# Designing a nanobody against a putative pterin-4-alpha-carbinolamine dehydratase

The target is a bacterial protein, a putative pterin-4-alpha-carbinolamine dehydratase, and the binder is a nanobody.

Target sequence: MARDTTKLTSEELYRFLGRYPLWKHEEGMLRRTYEAPNFLAGIEFVNRLAKVAEAADHHPDIDIRWRKVTLALVTHDAGGITSRDTELAAEADSLFAQVAVAS

Starting binder: QVQLQESGGGLVQPGGSLRLSCAASGSVSDIFLQGWYRQDPGKGRELVALIDTDGSTDYAGSVKGRFTISRDNAKNTVYLEMSSLKPEDTAVYYCNAERRVSETDDERFWGQGTQVTVSS

Structure prediction before any mutation:
Amino acid sequence: MARDTTKLTSEELYRFLGRYPLWKHEEGMLRRTYEAPNFLAGIEFVNRLAKVAEAADHHPDIDIRWRKVTLALVTHDAGGITSRDTELAAEADSLFAQVAVAS
Amino acid sequence: QVQLQESGGGLVQPGGSLRLSCAASGSVSDIFLQGWYRQDPGKGRELVALIDTDGSTDYAGSVKGRFTISRDNAKNTVYLEMSSLKPEDTAVYYCNAERRVSETDDERFWGQGTQVTVSS
Repeated sequence: MARDTTKLTSEELYRFLGRYPLWKHEEGMLRRTYEAPNFLAGIEFVNRLAKVAEAADHHPDIDIRWRKVTLALVTHDAGGITSRDTELAAEADSLFAQVAVAS
Repeated sequence: QVQLQESGGGLVQPGGSLRLSCAASGSVSDIFLQGWYRQDPGKGRELVALIDTDGSTDYAGSVKGRFTISRDNAKNTVYLEMSSLKPEDTAVYYCNAERRVSETDDERFWGQGTQVTVSS
């Protein structure tokens, strides 16, 4: 089946931003910086995220500065933000919550 | 810059009601979304209710039917009417506003918070 490359409506984007208030709409992308409890937790988060991104065939920009991991998401084929971006962003939040509390 | 000030919090018995207010000042044009969030100490902020410029609303499942968000445009103030309050509603409540900077960029503003405590 064809991938969903339809840009979100303004209403859809705004509801995502309200539901996920640590994500920002900047430079046409969804962006969030995660602060991990330590460097290795940040790397573990990235490793888990990478597997999900590969399975979805949709990949964020990832910037790692010590224990801060910044993700940026956009669907370039659509020229904007699509449900592929918001779904991966929500998954990233879930993955980070698991890493941040894992002992 | 947008400044948001919450008020109306306090101590209330279970089953009681409160009205929270969020007054906006500063550069309030182009605000497209406002909302209420709540936070327990040491936890992330969770959505309570949203209202957009068309008056469309959205609520967290845990408060649907008990809380109502509304806006008074003349006063630049957003309200949260809370009824049938439960102990689990105890939290610091924050208002939020999002302002459109451009087609590709938005800004987010938060208030300083108001405490709501639901206890016998």

The target's site runs from a helix (Tyr14, Arg15, Leu17, Gly18, Arg19) through a loop (Tyr20, Pro21, Trp23) into a strand (His25, Glu26) and another loop (Glu27, Gly28). Numbering is sequential along each chain, not by an antibody scheme.

All structures and binding outcomes here come from a model, and none has been measured. Each trial makes replacements in the working design, the best binder so far, and is compared with it.

## Trial 1: Phe32Val

Phe32, in the binder's CDR1 loop, rests against target Tyr14. What happens when its ring gives way to valine?

Prediction: The replacement is expected to help and enters the working design. Val32 still touches Tyr14, and binder Glu98 and Asp106 now reach it too, suggesting that the smaller side chain makes room.

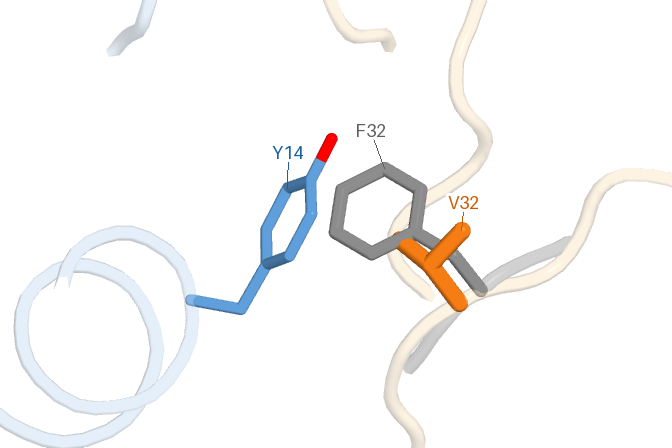
Phe32Val beside target Tyr14, with the old side chain gray, the new one orange and the target blue. Here and below, any dashes link polar atoms that lie close in one sampled model; the text goes by what most predictions agree on, which may be fewer bonds.

## Trial 2: Arg100Glu, Asp105Ser, Asp106Ser

In CDR3, Arg100 grazes target Ser10 and Tyr14. Asp105 contacts Glu26 and Glu27, while Asp106 hydrogen-bonds to Tyr14 and His25. How does rearranging these charges play out?

Prediction: This variant is expected to be a stronger binder and becomes the working design. Glu100 hydrogen-bonds to Tyr14, Ser105 only brushes the target, and Ser106 keeps a backbone bond with His25. The Glu100 bond may contribute, as may removing acid near the target's glutamates.

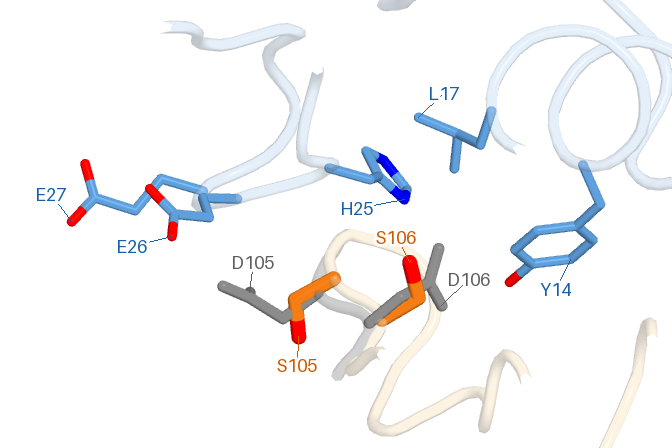
Asp105Ser and Asp106Ser with target Tyr14, Leu17, His25, Glu26 and Glu27.

## Trial 3: Glu100Asp

Glu100 lies against target Tyr14 and hydrogen-bonds to it. What does a shorter acid do?

Prediction: Shortening it is expected to hurt, so Glu100 stays. Asp100 makes the same contacts, leaving the decline unexplained, though its reach may be less comfortable.

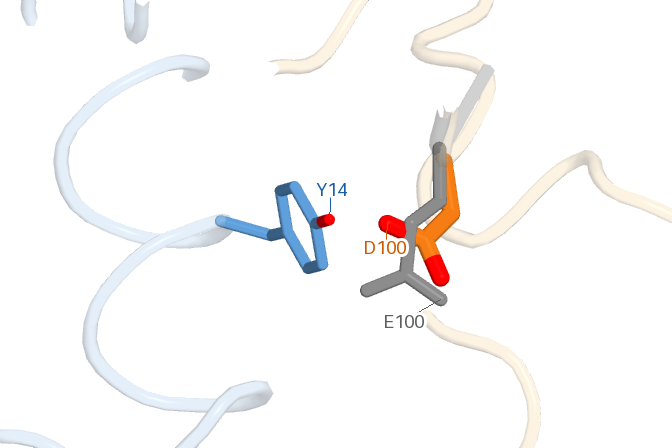
Glu100Asp beside target Tyr14.

## Trial 4: Val32Ile, Thr57Asn

Val32 touches target Tyr14, and Thr57 in CDR2 skims Arg15. How do slightly larger residues fare?

Prediction: The pair is predicted to diminish binding and is dropped. Both positions keep their contacts, but binder Glu100 loses Tyr14, perhaps crowded out by isoleucine.

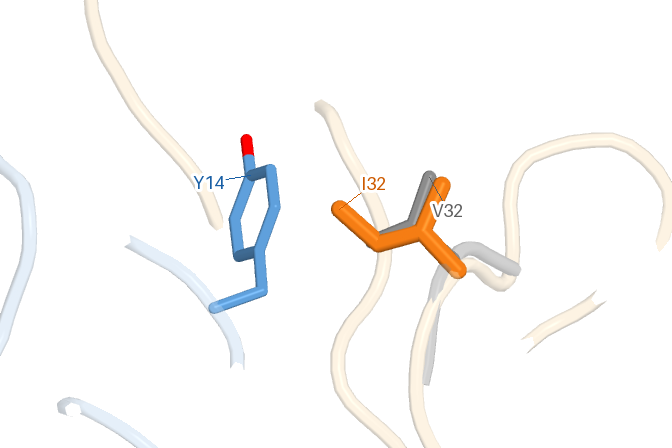
Val32Ile beside target Tyr14.

## Trial 5: Asp58Asn

Asp58 in CDR2 forms a salt bridge with target Arg19. What follows from a neutral side chain of similar shape?

Prediction: A weaker binder is expected, and Asp58 remains. Asn58 loses the bridge and merely grazes Arg15, which points to the charge as the useful feature.

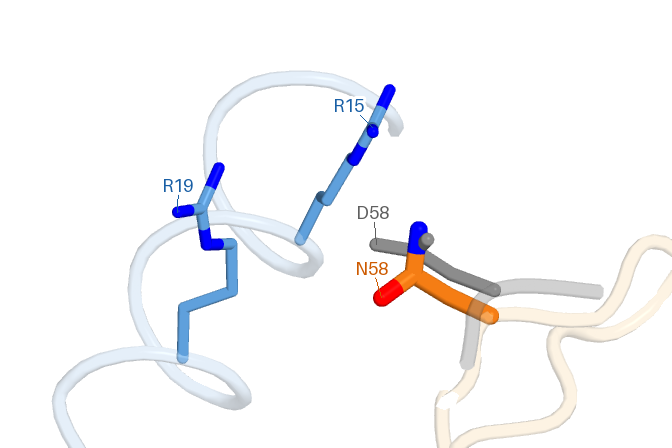
Asp58Asn with target Arg15 and Arg19.

## Trial 6: Asp54Glu, Ser56Gly, Asp58Ser

Asp54 sits near the like-charged target Glu11, Ser56 brushes Arg15, and Asp58 pairs with Arg19. What does reworking this stretch of CDR2 do?

Prediction: These replacements are expected to hurt and are discarded. None of the new residues holds a steady target contact. As in trial 5, the missing salt bridge is a likely cause.

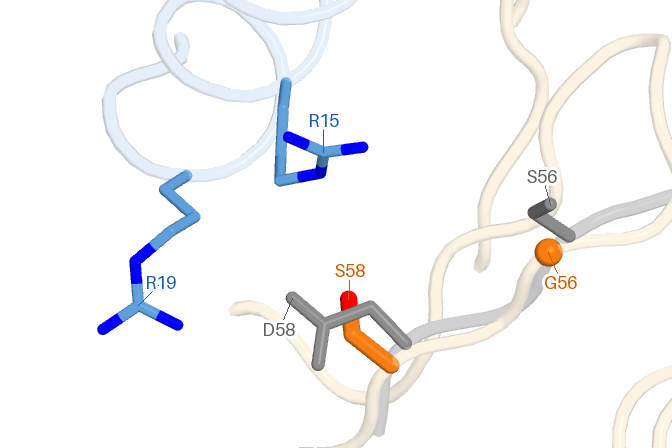
Ser56Gly and Asp58Ser with target Arg15 and Arg19.

## Trial 7: Thr57Ser, Ser105Thr

Thr57 lightly touches target Arg15, as Ser105 does His25, Glu26 and Glu27. Does moving a methyl group from one to the other matter?

Prediction: Binding is expected to stay about level, and the working design stands. Ser57 still grazes Arg15, and Thr105 gains a hydrogen bond to the Glu27 backbone, which may simply replace one with water.

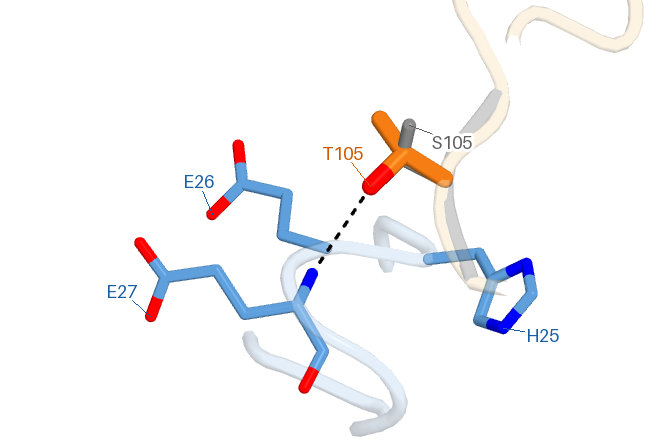
Ser105Thr with target His25, Glu26 and Glu27.

## Trial 8: Glu98Phe, Glu103Leu, Thr104Asn

Glu98 leans on target Tyr14, and Glu103 skims His25. Thr104 bonds through its backbone to His25, Glu27 and Gly28. How does a more hydrophobic CDR3 fare?

Prediction: The set is predicted to diminish binding sharply and is rejected. Phe98 meets Leu17, Leu103 still skims His25, and Asn104 loses the His25 bond. Binder Ser106 gains a bond to His25 but leaves Tyr14. The phenyl ring may be too bulky, though its effect is not isolated.

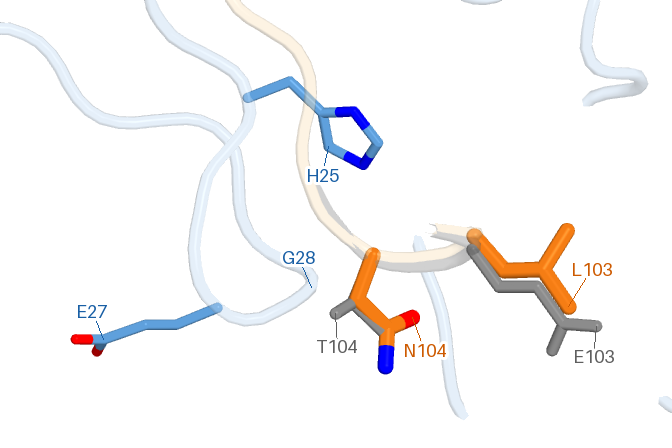
Glu103Leu and Thr104Asn with target His25, Glu27 and Gly28.

## Trial 9: Asp58Tyr, Glu100Val, Arg108Ile

Asp58 pairs with target Arg19, Glu100 bonds to Tyr14, and Arg108 bonds to the backbone of Pro21 and Trp23. What if all become uncharged?

Prediction: A far weaker binder is expected, so none is kept. The model cannot place it reliably on the target, probably because several polar anchors vanish together.

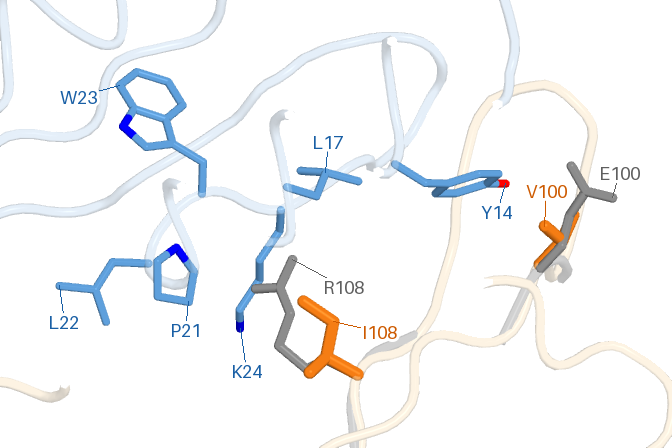
Glu100Val and Arg108Ile, overlaid on the earlier design's pose, with target Tyr14, Leu17 and Pro21 through Lys24.

## Trial 10: Glu98Ile, Thr104Tyr

Glu98 contacts target Tyr14, while Thr104 runs along His25, Glu27 and Gly28. What do a branched hydrocarbon and an aromatic ring bring?

Prediction: Together they are predicted to boost binding, and both join the working design. Ile98 nestles against Leu17, and Tyr104 preserves the backbone bonds. Binder Ser106 leaves Tyr14 and engages His25 more closely. Isoleucine plausibly suits the nonpolar Leu17, but the credit cannot be divided.

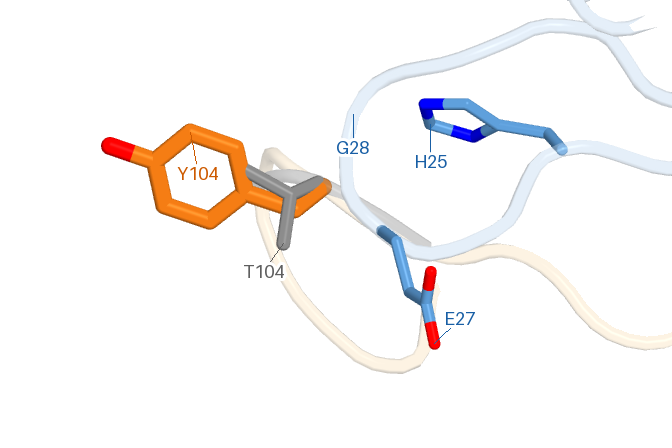
Thr104Tyr with target His25, Glu27 and Gly28.

## Trial 11: Val28Thr, Asp30Asn

Neither Val28 nor Asp30, in the binder's CDR1, steadily touches the target. Does their chemistry count?

Prediction: Little change is expected, and the pair is not adopted. Thr28 and Asn30 also stay clear of the target, which probably explains the indifference.

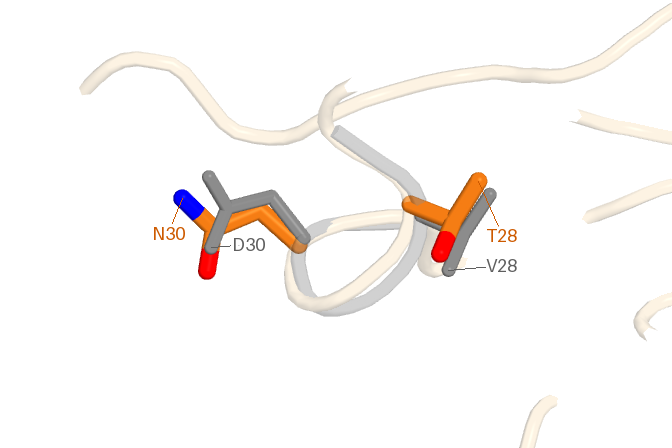
Val28Thr and Asp30Asn, with no target residue close enough to draw.

## Trial 12: Asp58Glu, Ile98Val

Asp58 bridges to target Arg19, and Ile98 presses on Leu17. What comes of lengthening one and trimming the other?

Prediction: The variant is expected to bind about as well, leaving the working design unchanged. Glu58 bridges to both Arg15 and Arg19, while Val98 hardly reaches Leu17. A gain and a loss may cancel, or both may be minor.

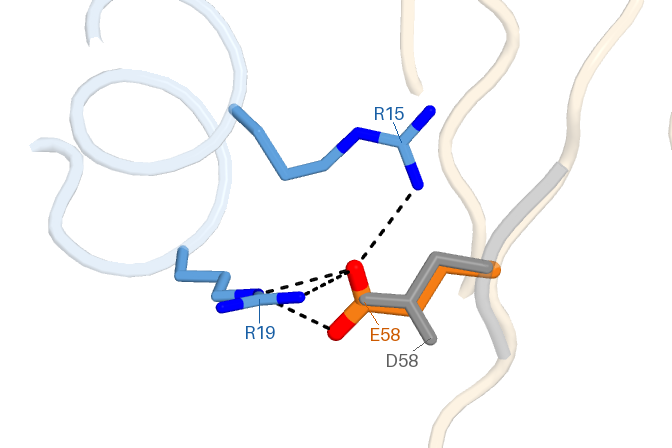
Asp58Glu with target Arg15 and Arg19.

## Trial 13: Leu50Lys, Ser56Asn, Arg108Asp

Leu50 covers target Gly18, and the Ser56 backbone bonds to Arg15. Arg108 bonds to the backbone of Leu17, Tyr20, Pro21 and Trp23. How does the site respond to new charges?

Prediction: The combination is expected to hurt badly and is abandoned. No dependable binding arrangement emerges. Aspartate cannot donate arginine's hydrogen bonds to backbone carbonyls, and lysine may be unwelcome beside an arginine-bearing helix.

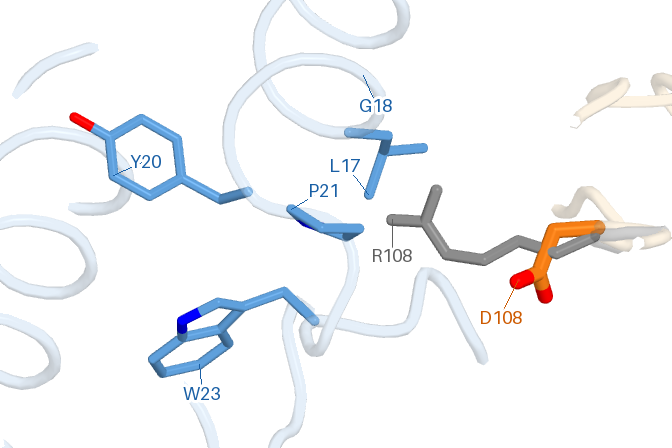
Arg108Asp, overlaid on the earlier design's pose, with target Leu17, Gly18, Tyr20, Pro21 and Trp23.

## Trial 14: Asp54Ile, Tyr104Trp

Asp54 now has no steady partner, and Tyr104 bonds through its backbone to target His25, Glu27 and Gly28. What does extra hydrophobic bulk do?

Prediction: Binding is predicted to hold roughly steady, and neither replacement is retained. Ile54 finds no partner, and binder Ser56 adds a bond to Arg15. Trp104 repeats tyrosine's contacts, suggesting that either ring fits.

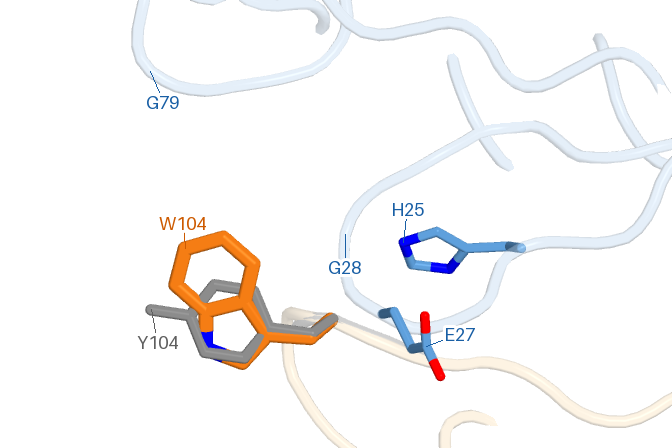
Tyr104Trp with target His25, Glu27, Gly28 and Gly79.

## Trial 15: Ser105Asn

Ser105 just brushes target His25 and Glu26. What does an amide do here?

Prediction: No appreciable change is expected, so Ser105 stays. Asn105 bonds to the Glu27 backbone, as threonine does in trial 7, and that bond again seems to add little.

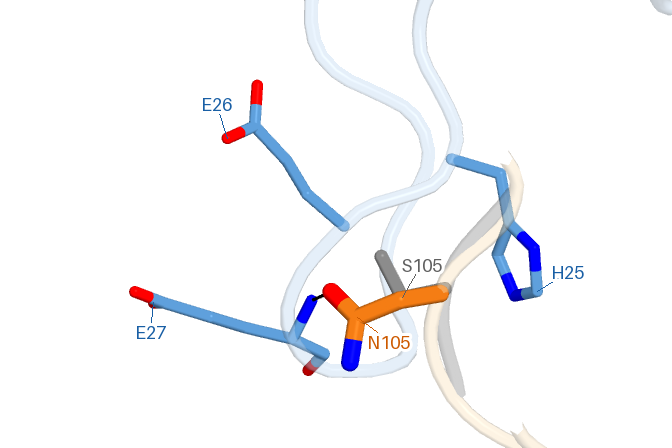
Ser105Asn with target His25, Glu26 and Glu27.

## Trial 16: Val32Leu, Ser106Thr

Val32 abuts target Tyr14, and Ser106 bonds to His25 through both backbone and side chain. What if each grows by a carbon?

Prediction: The result is expected to be a weaker binder and is set aside. Leu32 still touches Tyr14. Thr106 reaches Leu17 but keeps only its backbone-to-backbone bond with His25. Either the lost bonding or crowding at Tyr14 could be responsible.

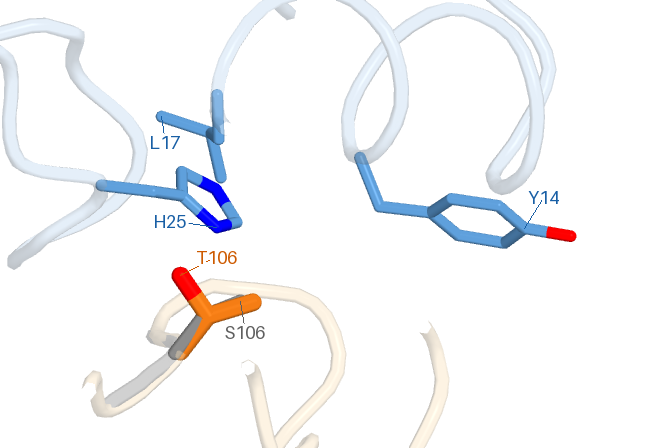
Ser106Thr with target Tyr14, Leu17 and His25.

## Trial 17: Val32Ile, Leu50Ser, Ile98Ser

Val32, Leu50 and Ile98 lie against target Tyr14, Gly18 and Leu17, respectively. How do an isoleucine and two serines fare along this helix?

Prediction: They are predicted to diminish binding greatly and are not kept. Ile32 stays on Tyr14, Ser50 loses contact, and Ser98 shifts to Tyr14. Binder Glu100 loses Tyr14, as in trial 4. Despite new contacts elsewhere, stripping nonpolar cover from the helix is probably costly.

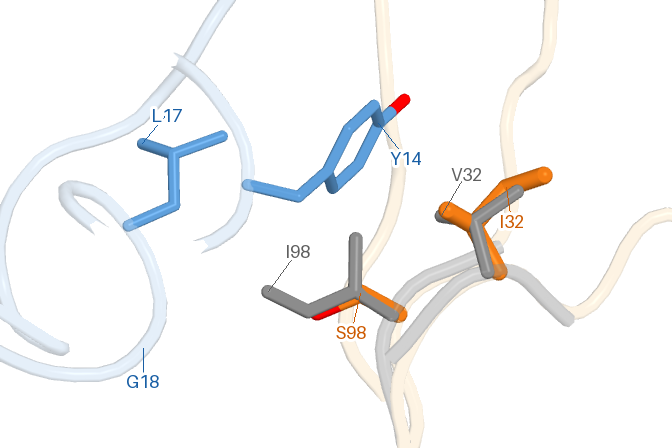
Val32Ile and Ile98Ser with target Tyr14, Leu17 and Gly18.

## Trial 18: Thr57Glu, Ile98Trp, Glu103Gln

Thr57 grazes target Arg15, Ile98 rests on Leu17, and Glu103 skims His25. What results from relocating an acid and adding a large ring?

Prediction: A much weaker binder is expected, and the working design stands. Glu57 finds no steady partner, Gln103 still skims His25, and Trp98 spans Tyr14 and Leu17. Binder Glu100 loses its bond to Tyr14, while Arg108 loses its bond to Leu17 and nears the like-charged target Lys24. The ring may be displacing its neighbors.

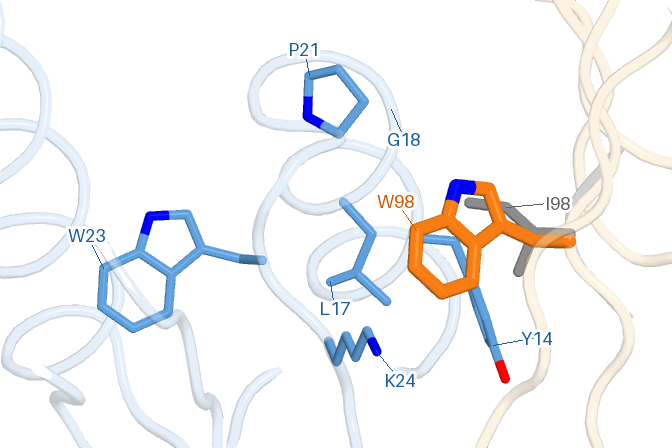
Ile98Trp with target Tyr14, Leu17, Gly18, Pro21, Trp23 and Lys24.

## The final design

The best design comes from trial 10 and carries Phe32Val, Glu98Ile, Arg100Glu, Thr104Tyr, Asp105Ser and Asp106Ser. It is expected to be a far stronger binder than the start, and its interface is modelled with confidence.

Final binder: QVQLQESGGGLVQPGGSLRLSCAASGSVSDIVLQGWYRQDPGKGRELVALIDTDGSTDYAGSVKGRFTISRDNAKNTVYLEMSSLKPEDTAVYYCNAIREVSEYSSERFWGQGTQVTVSS

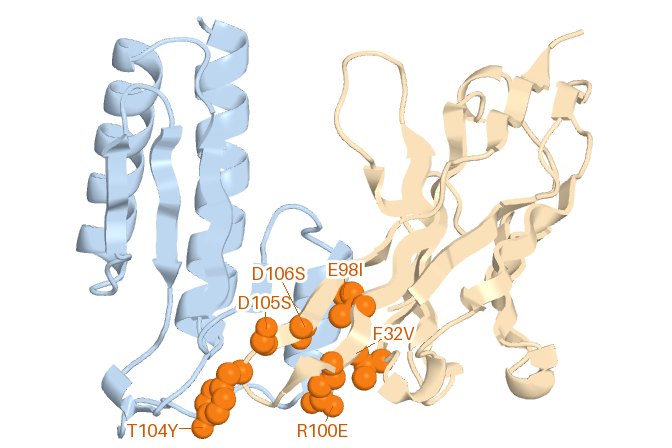
The final complex, with the target pale blue, the binder pale orange and side chains that differ from the start as orange spheres.

## What this target wants

Along the target's helix, the predictions favor compact nonpolar side chains: binder Val32 on Tyr14, Leu50 over Gly18, and isoleucine, or possibly valine, at 98 beside Leu17. They also favor acids, with glutamate rather than aspartate at 100 for Tyr14, and either acid at 58 for Arg19. Binder Asp52 pairs with Arg15, and Leu33, Tyr37, Leu47 and Trp110 add contacts, but these go untested.

Beyond the helix, the favored design has binder Arg108 bonding to the target's backbone around Pro21, Ser106 holding His25, and tyrosine or tryptophan at 104 pairing its backbone with Glu27 and Gly28. Small, neutral polar residues suit 105, and binder positions 28, 30 and 54 appear tolerant.

The predictions argue against losing the charge at 58 or putting phenylalanine at 32. With less certainty, since the replacements come in groups, they also disfavor isoleucine or leucine at 32, aromatic rings or serine at 98, polar residues at 50, and giving up Arg108.